# Reading an Antibody Interface, One Substitution at a Time

The target is a ParB/Sulfiredoxin domain-containing protein from Wellingtonvirus: MSQSELAAYAESYRSDNNDGSEFFFPAHEGHWEERVLHPSDFSDLWSTSAEAREYLEAEIRMRVKDELPHADFVDMLRHGVKCAVIATCINGRYRLWDGHHRVATAIIRNEPITAVVGYRCLSQVI

The starting binder is an antibody Fv, with H: marking its heavy chain, L: its light chain, and residues numbered sequentially along each: VH: EVQLVESGGGLVQPGGSLRLSCAASGYSISDYNIHWVRQAPGKGLEWVGYNFLLVDFSNYNEKFKGRFTISSDKSKNTAYLQMNSLRAEDTAVYYCSRAHPSDYFDYWGQGTLVTVSS VL: DIQMTQSPSSLSASVGDRVTITCRASQAINNKLAWYQQKPGKAPKLLIYSASNLQTGVPSRFSGSGSGTDFTLTISSLQPEDFATYYCQEEKSSTVTFGQGTKVEIK

Computed backbone of the complex, before any changes:
Amino acid sequence: MSQSELAAYAESYRSDNNDGSEFFFPAHEGHWEERVLHPSDFSDLWSTSAEAREYLEAEIRMRVKDELPHADFVDMLRHGVKCAVIATCINGRYRLWDGHHRVATAIIRNEPITAVVGYRCLSQVI
Amino acid sequence: EVQLVESGGGLVQPGGSLRLSCAASGYSISDYNIHWVRQAPGKGLEWVGYNFLLVDFSNYNEKFKGRFTISSDKSKNTAYLQMNSLRAEDTAVYYCSRAHPSDYFDYWGQGTLVTVSS
Amino acid sequence: DIQMTQSPSSLSASVGDRVTITCRASQAINNKLAWYQQKPGKAPKLLIYSASNLQTGVPSRFSGSGSGTDFTLTISSLQPEDFATYYCQEEKSSTVTFGQGTKVEIK
């Protein structure tokens, strides 16, 4: 995908999990690329693999209790994550715009995951 | 009150198989995961694995992967440890335990002894 | 994998003594550490979770401290019923690792 296609795709997810931090910037203000990330890249999301597992299992328990759809979580746990997540990176630290359940699954499975990653352009103006 | 009771231990020959049961009462096993932990005579605690009942997902200590299978039956409120291709070093007391979501074990069964010997 | 190293492996103490047991993780585990007591022929019993939280029903003479890689279980005044083996356990990884144990014996 082109830079403009990646940015447009990412922008559609910017508001979903926006925490107000510098990691959530208008997508056209960044450089976007497709990357393969590893569980260790997400240490700022969950400090432990057990926390990622707890997060995903709690979500599944809630959905089963409330009779909500959960088949996609079962499929990801059994067969792995297929769809790329969306993240931004500042100084080697990552934040997700989308894909928390997919990242948690990748951490539990100890497998790499594909991502669309944005980097904020640094100002060079004095 | 929460209680866990293991059963199914005994004497088995090397290469044999055995299924252990962990009957839970006082709570539903769909709400808290059951883990298996073993202890060889005079040795420390060794984690075996667990099963997440709602999606039948299991994770194991790599040492046992392929030989041991953990499963659950919600209707009987019971977890199982199927052990295959048993070896002398598998001789141990096997405990089941209830895990808090933060992965500490707040309730334990009394244990069941498995002896692998000719 | 995270290795958990306890020290000492064993100790002898008298009733009334202050006992300190340490546990070191091979990598940082924040405050994600539990302590267990095990008496001969019995299942382990949870004492402390998340490094410093006392489990319900555990006497207040037990306390836990530490964060990162170095953790301590303290018994402020040892009682006859406290002679047992103590294990630490990391709560960080999706697999579970226990320390090798520390046996507390009567002097």

Nothing here has been tested at the bench: the structures and the effects on binding alike are computed by models. Residues without a prefix belong to the target.

## Round 1

Kindly let me know what you would expect H:S102R + H:D103P to do to the strength of binding, if anything. Both residues sit in the third CDR loop of the heavy chain. In the parent, which is the starting design, H:S102 only grazes E54, while H:D103 forms a salt bridge with R53.

Probably weaken it: the predicted binding is plainly worse, and the parent stays as it was. The model settles on no clear placement for either new residue. Proline carries no charge, so it cannot keep the salt bridge to R53, but whether that drives the loss is open, since the two substitutions arrive together.

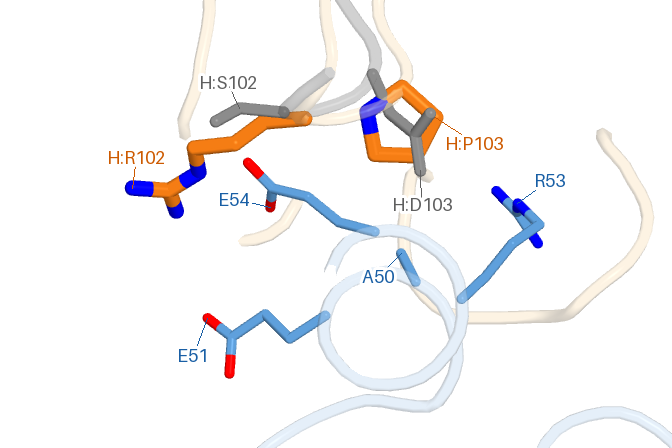
Close-up of H:S102R and H:D103P, with the old side chains in gray, the new ones in orange and the target's A50, E51, R53 and E54 in blue. These views use one predicted model apiece and draw its polar contacts as dashes; the description keeps to bonds found in a majority of the models.

## Round 2

Is H:S30D + L:K92P a gain-of-affinity substitution? H:S30, in the first heavy-chain CDR loop, makes a backbone hydrogen bond to R61. L:K92, in the third light-chain loop, packs against T48 and pairs backbone to backbone with S49 and A50.

No, the predicted affinity is about unchanged, and the parent is kept. Neither new residue is placed with confidence, so the contacts do not explain the tie. One substitution could even be masking the other.

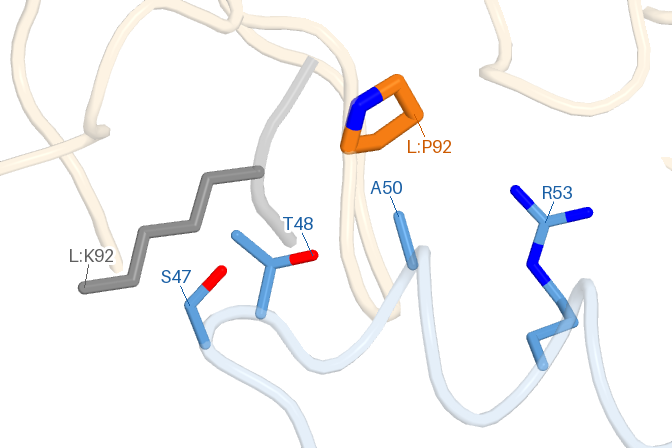
Close-up of L:K92P, laid onto the parent's pose, with the target's S47, T48, A50 and R53.

## Round 3

Label the L:K92Q variant as gain, loss, or neutral with respect to binding. The parent still has the lysine described above, lying over T48 with its backbone bonded to S49 and A50.

Neutral, by prediction, so the parent does not change. L:Q92 still packs against T48 and keeps the backbone pairing with A50, though not with S49. Nearby, L:N30 loses its hydrogen bond to S47. Lysine's charge seems to matter little here, perhaps because its modelled contacts are packing and backbone bonds, not a salt bridge.

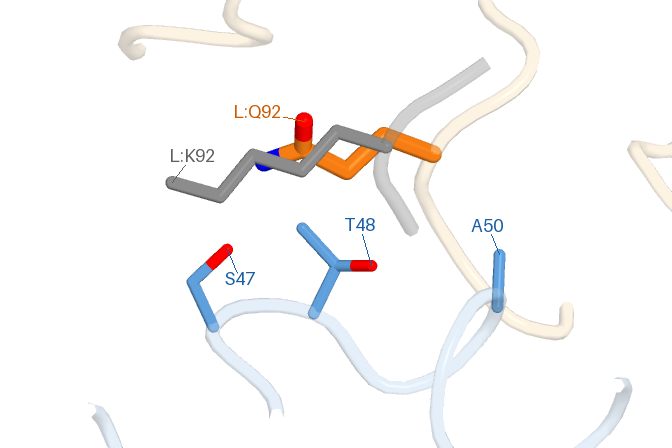
Close-up of L:K92Q with the target's S47, T48 and A50.

## Round 4

Does H:L54R + L:S94N favour binding or disfavour it? H:L54, in the second heavy-chain loop, packs against R61 and V64. L:S94, in the third light-chain loop, lies at the edge of S49, A50 and R53 with only slight contact.

It disfavours binding, the model predicts, by a plain margin, and the parent remains. Neither new side chain has a trustworthy position. A likely contributor is charge: H:R54 would bring a positive group to a spot beside the target's own R61. The pairing with L:S94N leaves that unproven.

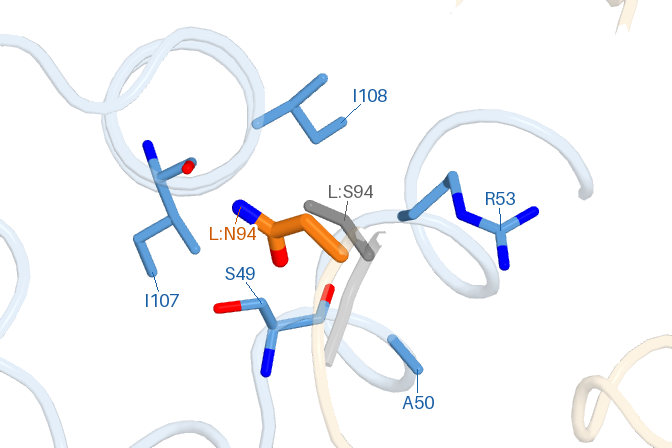
Close-up of L:S94N, laid onto the parent's pose, with the target's S49, A50, R53, I107 and I108.

## Round 5

I'd welcome your opinion on whether H:N33D + H:F52D pushes the affinity of the binder up or down. H:N33, in the first heavy-chain loop, hydrogen-bonds to E57 and R61. H:F52, in the second, packs over E57, I60 and R61.

Down, plainly, in the prediction, so the parent holds. The model gives no reliable pose for either aspartate. Still, both parent residues touch E57, and two new negative charges near that glutamate would probably be repelled. The round cannot say which aspartate costs more.

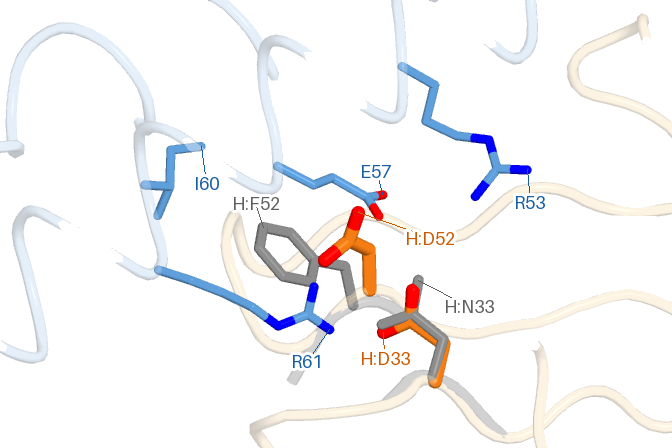
Close-up of H:N33D and H:F52D, laid onto the parent's pose, with the target's R53, E57, I60 and R61.

## Round 6

What would you expect H:Y50F + H:L54F to do to the strength of binding, if anything? Both sit in the second heavy-chain loop. H:Y50 packs against R53 and hydrogen-bonds to E57; H:L54 packs against R61 and V64.

Probably weaken it: the predicted loss is plain, and the parent is retained. The new contacts are unresolved. Phenylalanine lacks tyrosine's hydroxyl, so the side-chain hydrogen bond to E57 cannot survive, which may account for part of the loss. The bulkier ring at H:54 may contribute too.

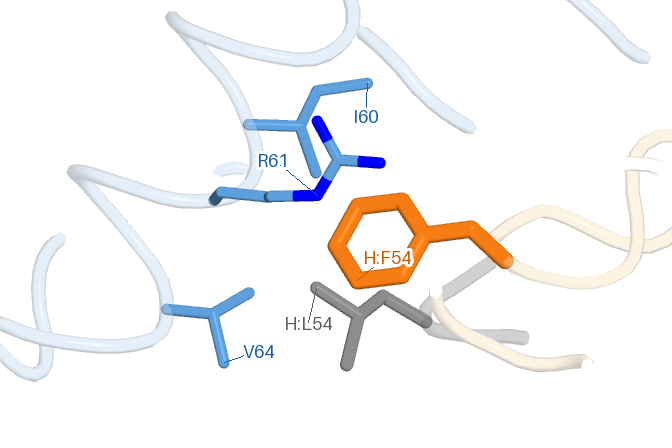
Close-up of H:L54F with the target's I60, R61 and V64.

## Round 7

Is L:S93D a gain-of-affinity substitution? L:S93, in the third light-chain loop, sits near S49 and A50 but makes only marginal contact with them.

No, the predicted affinity is about the same, and the parent stands. L:D93 has the same slight contact with the same two residues. A side chain that does so little at the interface can probably change without much consequence, even when it gains a charge.

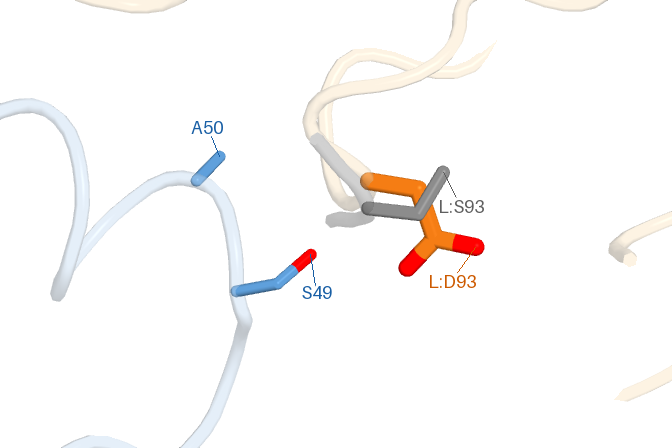
Close-up of L:S93D with the target's S49 and A50.

## Round 8

Label the H:N33D + H:D103Q variant as gain, loss, or neutral with respect to binding. H:N33 hydrogen-bonds to E57 and R61, and H:D103 holds its salt bridge with R53.

Loss, and a plain one, by prediction; the parent carries on. Neither replacement is confidently placed. Aspartate at H:33 would again set a negative charge near E57, while glutamine, being neutral, gives up the salt bridge. Either could be responsible, or both.

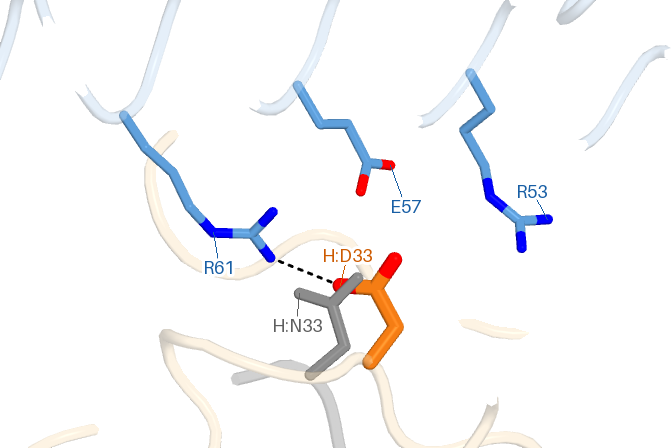
Close-up of H:N33D with the target's R53, E57 and R61.

## Round 9

Does H:D31F + H:N33Y + H:Y50Q favour binding or disfavour it? In the parent, H:D31 makes a backbone hydrogen bond to R61, H:N33 hydrogen-bonds to E57 and R61, and H:Y50 packs against R53 and bonds to E57.

It is predicted to disfavour binding, plainly, and the parent is unchanged. No new contact can be trusted for any of the three. Tyrosine is much larger than the asparagine it replaces, and glutamine lacks tyrosine's ring, so a poorer fit is plausible, but the blame cannot be divided.

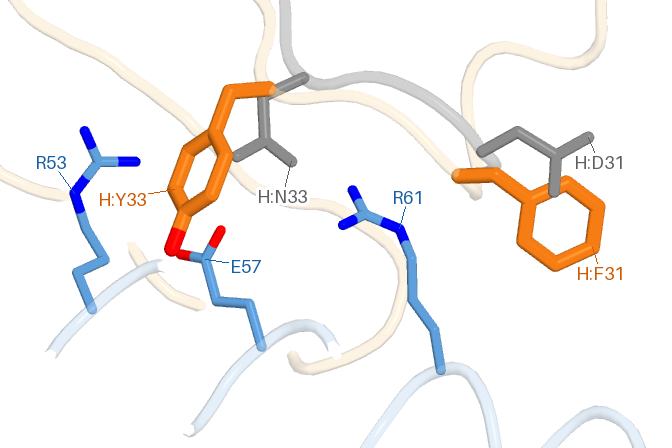
Close-up of H:D31F and H:N33Y, laid onto the parent's pose, with the target's R53, E57 and R61.

## Round 10

I'd welcome your opinion on whether H:P101L + H:D103P pushes the affinity of the binder up or down. Both are in the third heavy-chain loop. H:P101 packs against E54, and H:D103 has the salt bridge with R53.

Up, plainly, in the prediction, and this variant becomes the new parent. H:L101 still packs against E54 and adds a backbone hydrogen bond to R53; H:P103 merely brushes A50 and R53. Elsewhere, H:D56 gains a backbone bond to R78, H:F57 packs against R78, and H:N59 bonds to the backbone of I108. These gains may outweigh the lost salt bridge, which therefore looks dispensable in this setting.

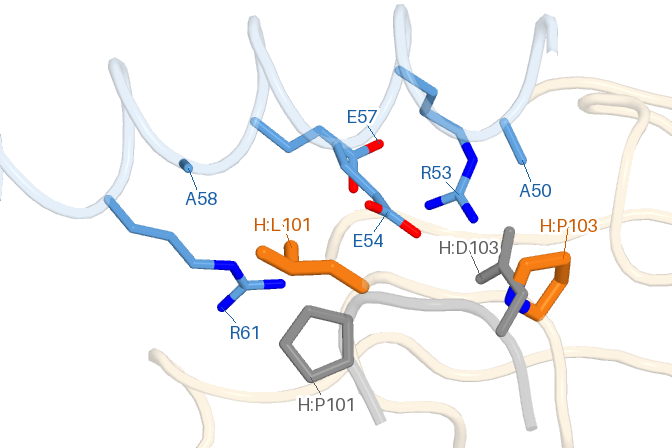
Close-up of H:P101L and H:D103P with the target's A50, R53, E54, E57, A58 and R61.

## Round 11

What would H:N59Y do to the strength of binding, if anything? H:N59, near the end of the second heavy-chain loop, uses its side chain to hydrogen-bond to the backbone of I108.

Probably nothing much: predicted binding is about the same, and the Round 10 variant remains the parent. H:Y59 loses that bond and only skims I108 and R109. The asparagine's bond is apparently worth little on its own in the model.

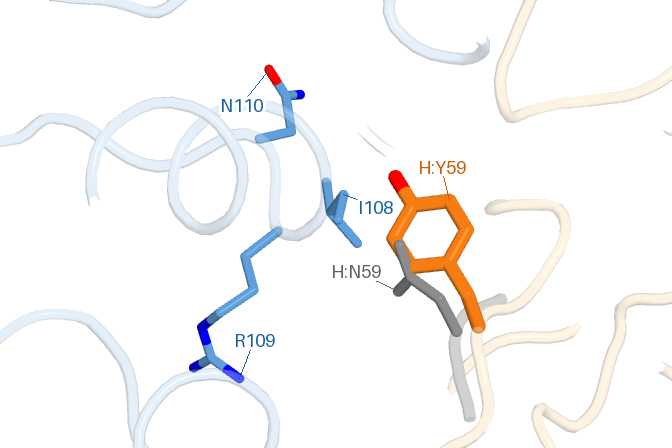
Close-up of H:N59Y with the target's I108, R109 and N110.

## Round 12

Is H:F52N + H:S102A a gain-of-affinity substitution? H:F52 packs over E57, I60 and R61. In this parent H:S102 hydrogen-bonds to E54 through both its backbone and its side chain.

No, it reduces the predicted affinity, and by a large margin; the parent is kept. The new residues have no dependable placement. Asparagine is smaller and more polar than phenylalanine, so it probably covers I60 poorly, and alanine cannot make the side-chain bond to E54. Their shares of the loss are not separated.

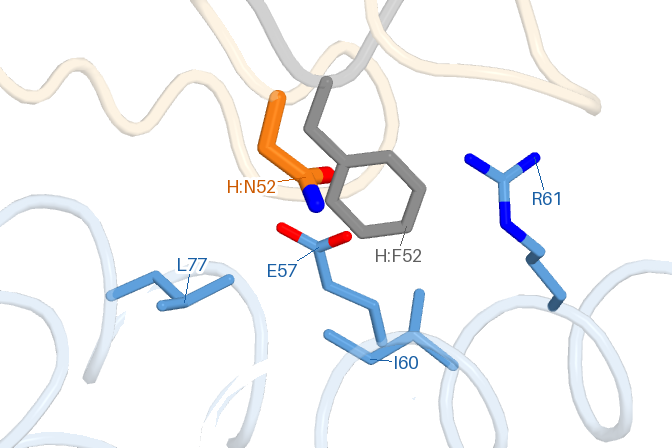
Close-up of H:F52N, laid onto the parent's pose, with the target's E57, I60, R61 and L77.

## Round 13

Label the L:K92G variant as gain, loss, or neutral with respect to binding. L:K92 packs against T48, and its backbone bonds to T48, S49 and A50.

Gain, and a large one, by prediction: this variant becomes the parent. L:G92 itself touches T48, S49 and A50 only lightly. Its neighbours do more: H:L101 now packs against E57, L:N30 against T48, and L:K32 against E51. In exchange, H:Y50 no longer packs against R53, and H:S102 loses its backbone bond to E54. Removing a long side chain may let the surrounding residues settle closer.

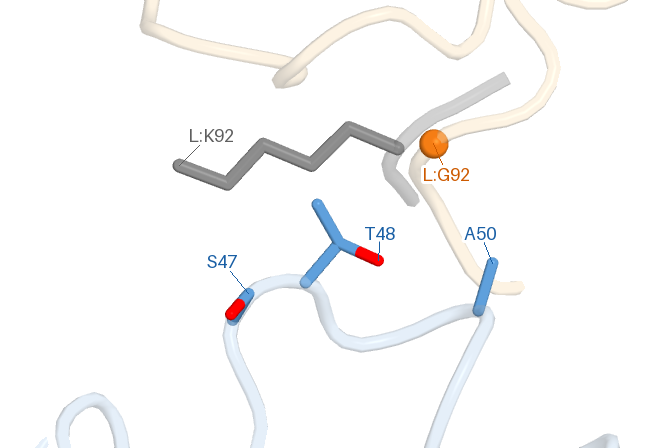
Close-up of L:K92G with the target's S47, T48 and A50.

## Round 14

Does H:N33D + L:E91L + L:S94G favour binding or disfavour it? H:N33 hydrogen-bonds to E57 and R61, L:E91 barely meets A50, and L:S94 makes a backbone hydrogen bond to S49.

It disfavours binding strongly, according to the model, and the Round 13 variant stays the parent. This time the aspartate is visible: H:D33 forms a salt bridge with R61 but sits close to E57, which has the same charge. L:L91 and L:G94 keep their predecessors' contacts. Bonds from H:D56 to R78 and from H:N59 to I108 vanish, as does the packing of H:L101 on E54. Repulsion from E57 is a likely cause, though not an isolated one.

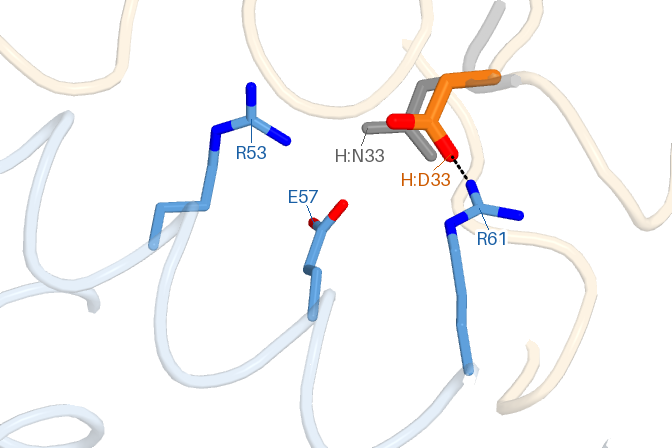
Close-up of H:N33D with the target's R53, E57 and R61.

## Round 15

I'd welcome your opinion on whether H:L54I + H:S102R + L:S94V pushes the affinity of the binder up or down. H:L54 packs against R61 and V64, H:S102 hydrogen-bonds to E54, and L:S94 has its backbone bond to S49.

Up, plainly, in the prediction, and all three are carried forward. H:I54 keeps the packing on R61 and V64, while H:R102 just grazes E54. L:V94 changes most: its backbone bonds to S49 and R53, and it packs against S49, I107 and I108. H:D31 also gains a salt bridge with K65. A nonpolar valine suits the two isoleucines, which may help, but the three substitutions are not tested apart.

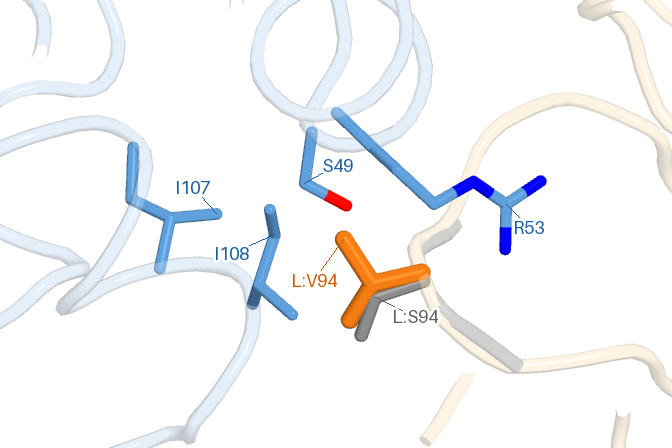
Close-up of L:S94V with the target's S49, R53, I107 and I108.

## The best design

The Round 15 variant is the overall best, predicted to bind far better than the starting design: VH: EVQLVESGGGLVQPGGSLRLSCAASGYSISDYNIHWVRQAPGKGLEWVGYNFLIVDFSNYNEKFKGRFTISSDKSKNTAYLQMNSLRAEDTAVYYCSRAHLRPYFDYWGQGTLVTVSS VL: DIQMTQSPSSLSASVGDRVTITCRASQAINNKLAWYQQKPGKAPKLLIYSASNLQTGVPSRFSGSGSGTDFTLTISSLQPEDFATYYCQEEGSVTVTFGQGTKVEIK

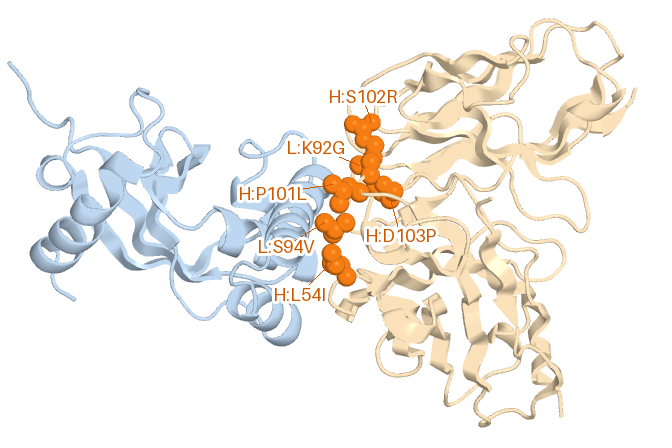
The whole final complex, with the target in pale blue, the binder in pale orange, and the side chains that differ from the start as orange spheres.

## What this target wants from a binder

The predictions favor a heavy chain that meets both the charged and the greasy parts of the surface. At H:33, keep a neutral asparagine, which bonds to E57 and R61; every variant with aspartate there loses, always in company, and E57 offers a reason. At H:52, a large aromatic over E57 and I60 looks best, since both polar replacements sit in losing variants. H:Y50 appears worth keeping for its bond to E57.

At H:54, a mid-sized aliphatic side chain fits against R61 and V64; arginine and phenylalanine both appear in losing combinations. H:V55 and H:F57 also supply nonpolar contact, to I60 and V74 and to L77 and I108. At H:101, leucine packs on E54 and E57, and with it in place the salt bridge from H:D103 seems unnecessary. H:102 stays ambiguous, as arginine appears in both a losing and a winning combination.

On the light chain, L:K32 pairs with E51 and should stay positive. L:92 favors glycine, the clearest lesson because that substitution was made alone. L:94 seems to suit a small nonpolar residue near I107 and I108. L:93 and H:59 look tolerant in the substitutions tried. Above all, avoid adding negative charge beside E57, positive charge beside R61, or polar groups where H:F52 packs.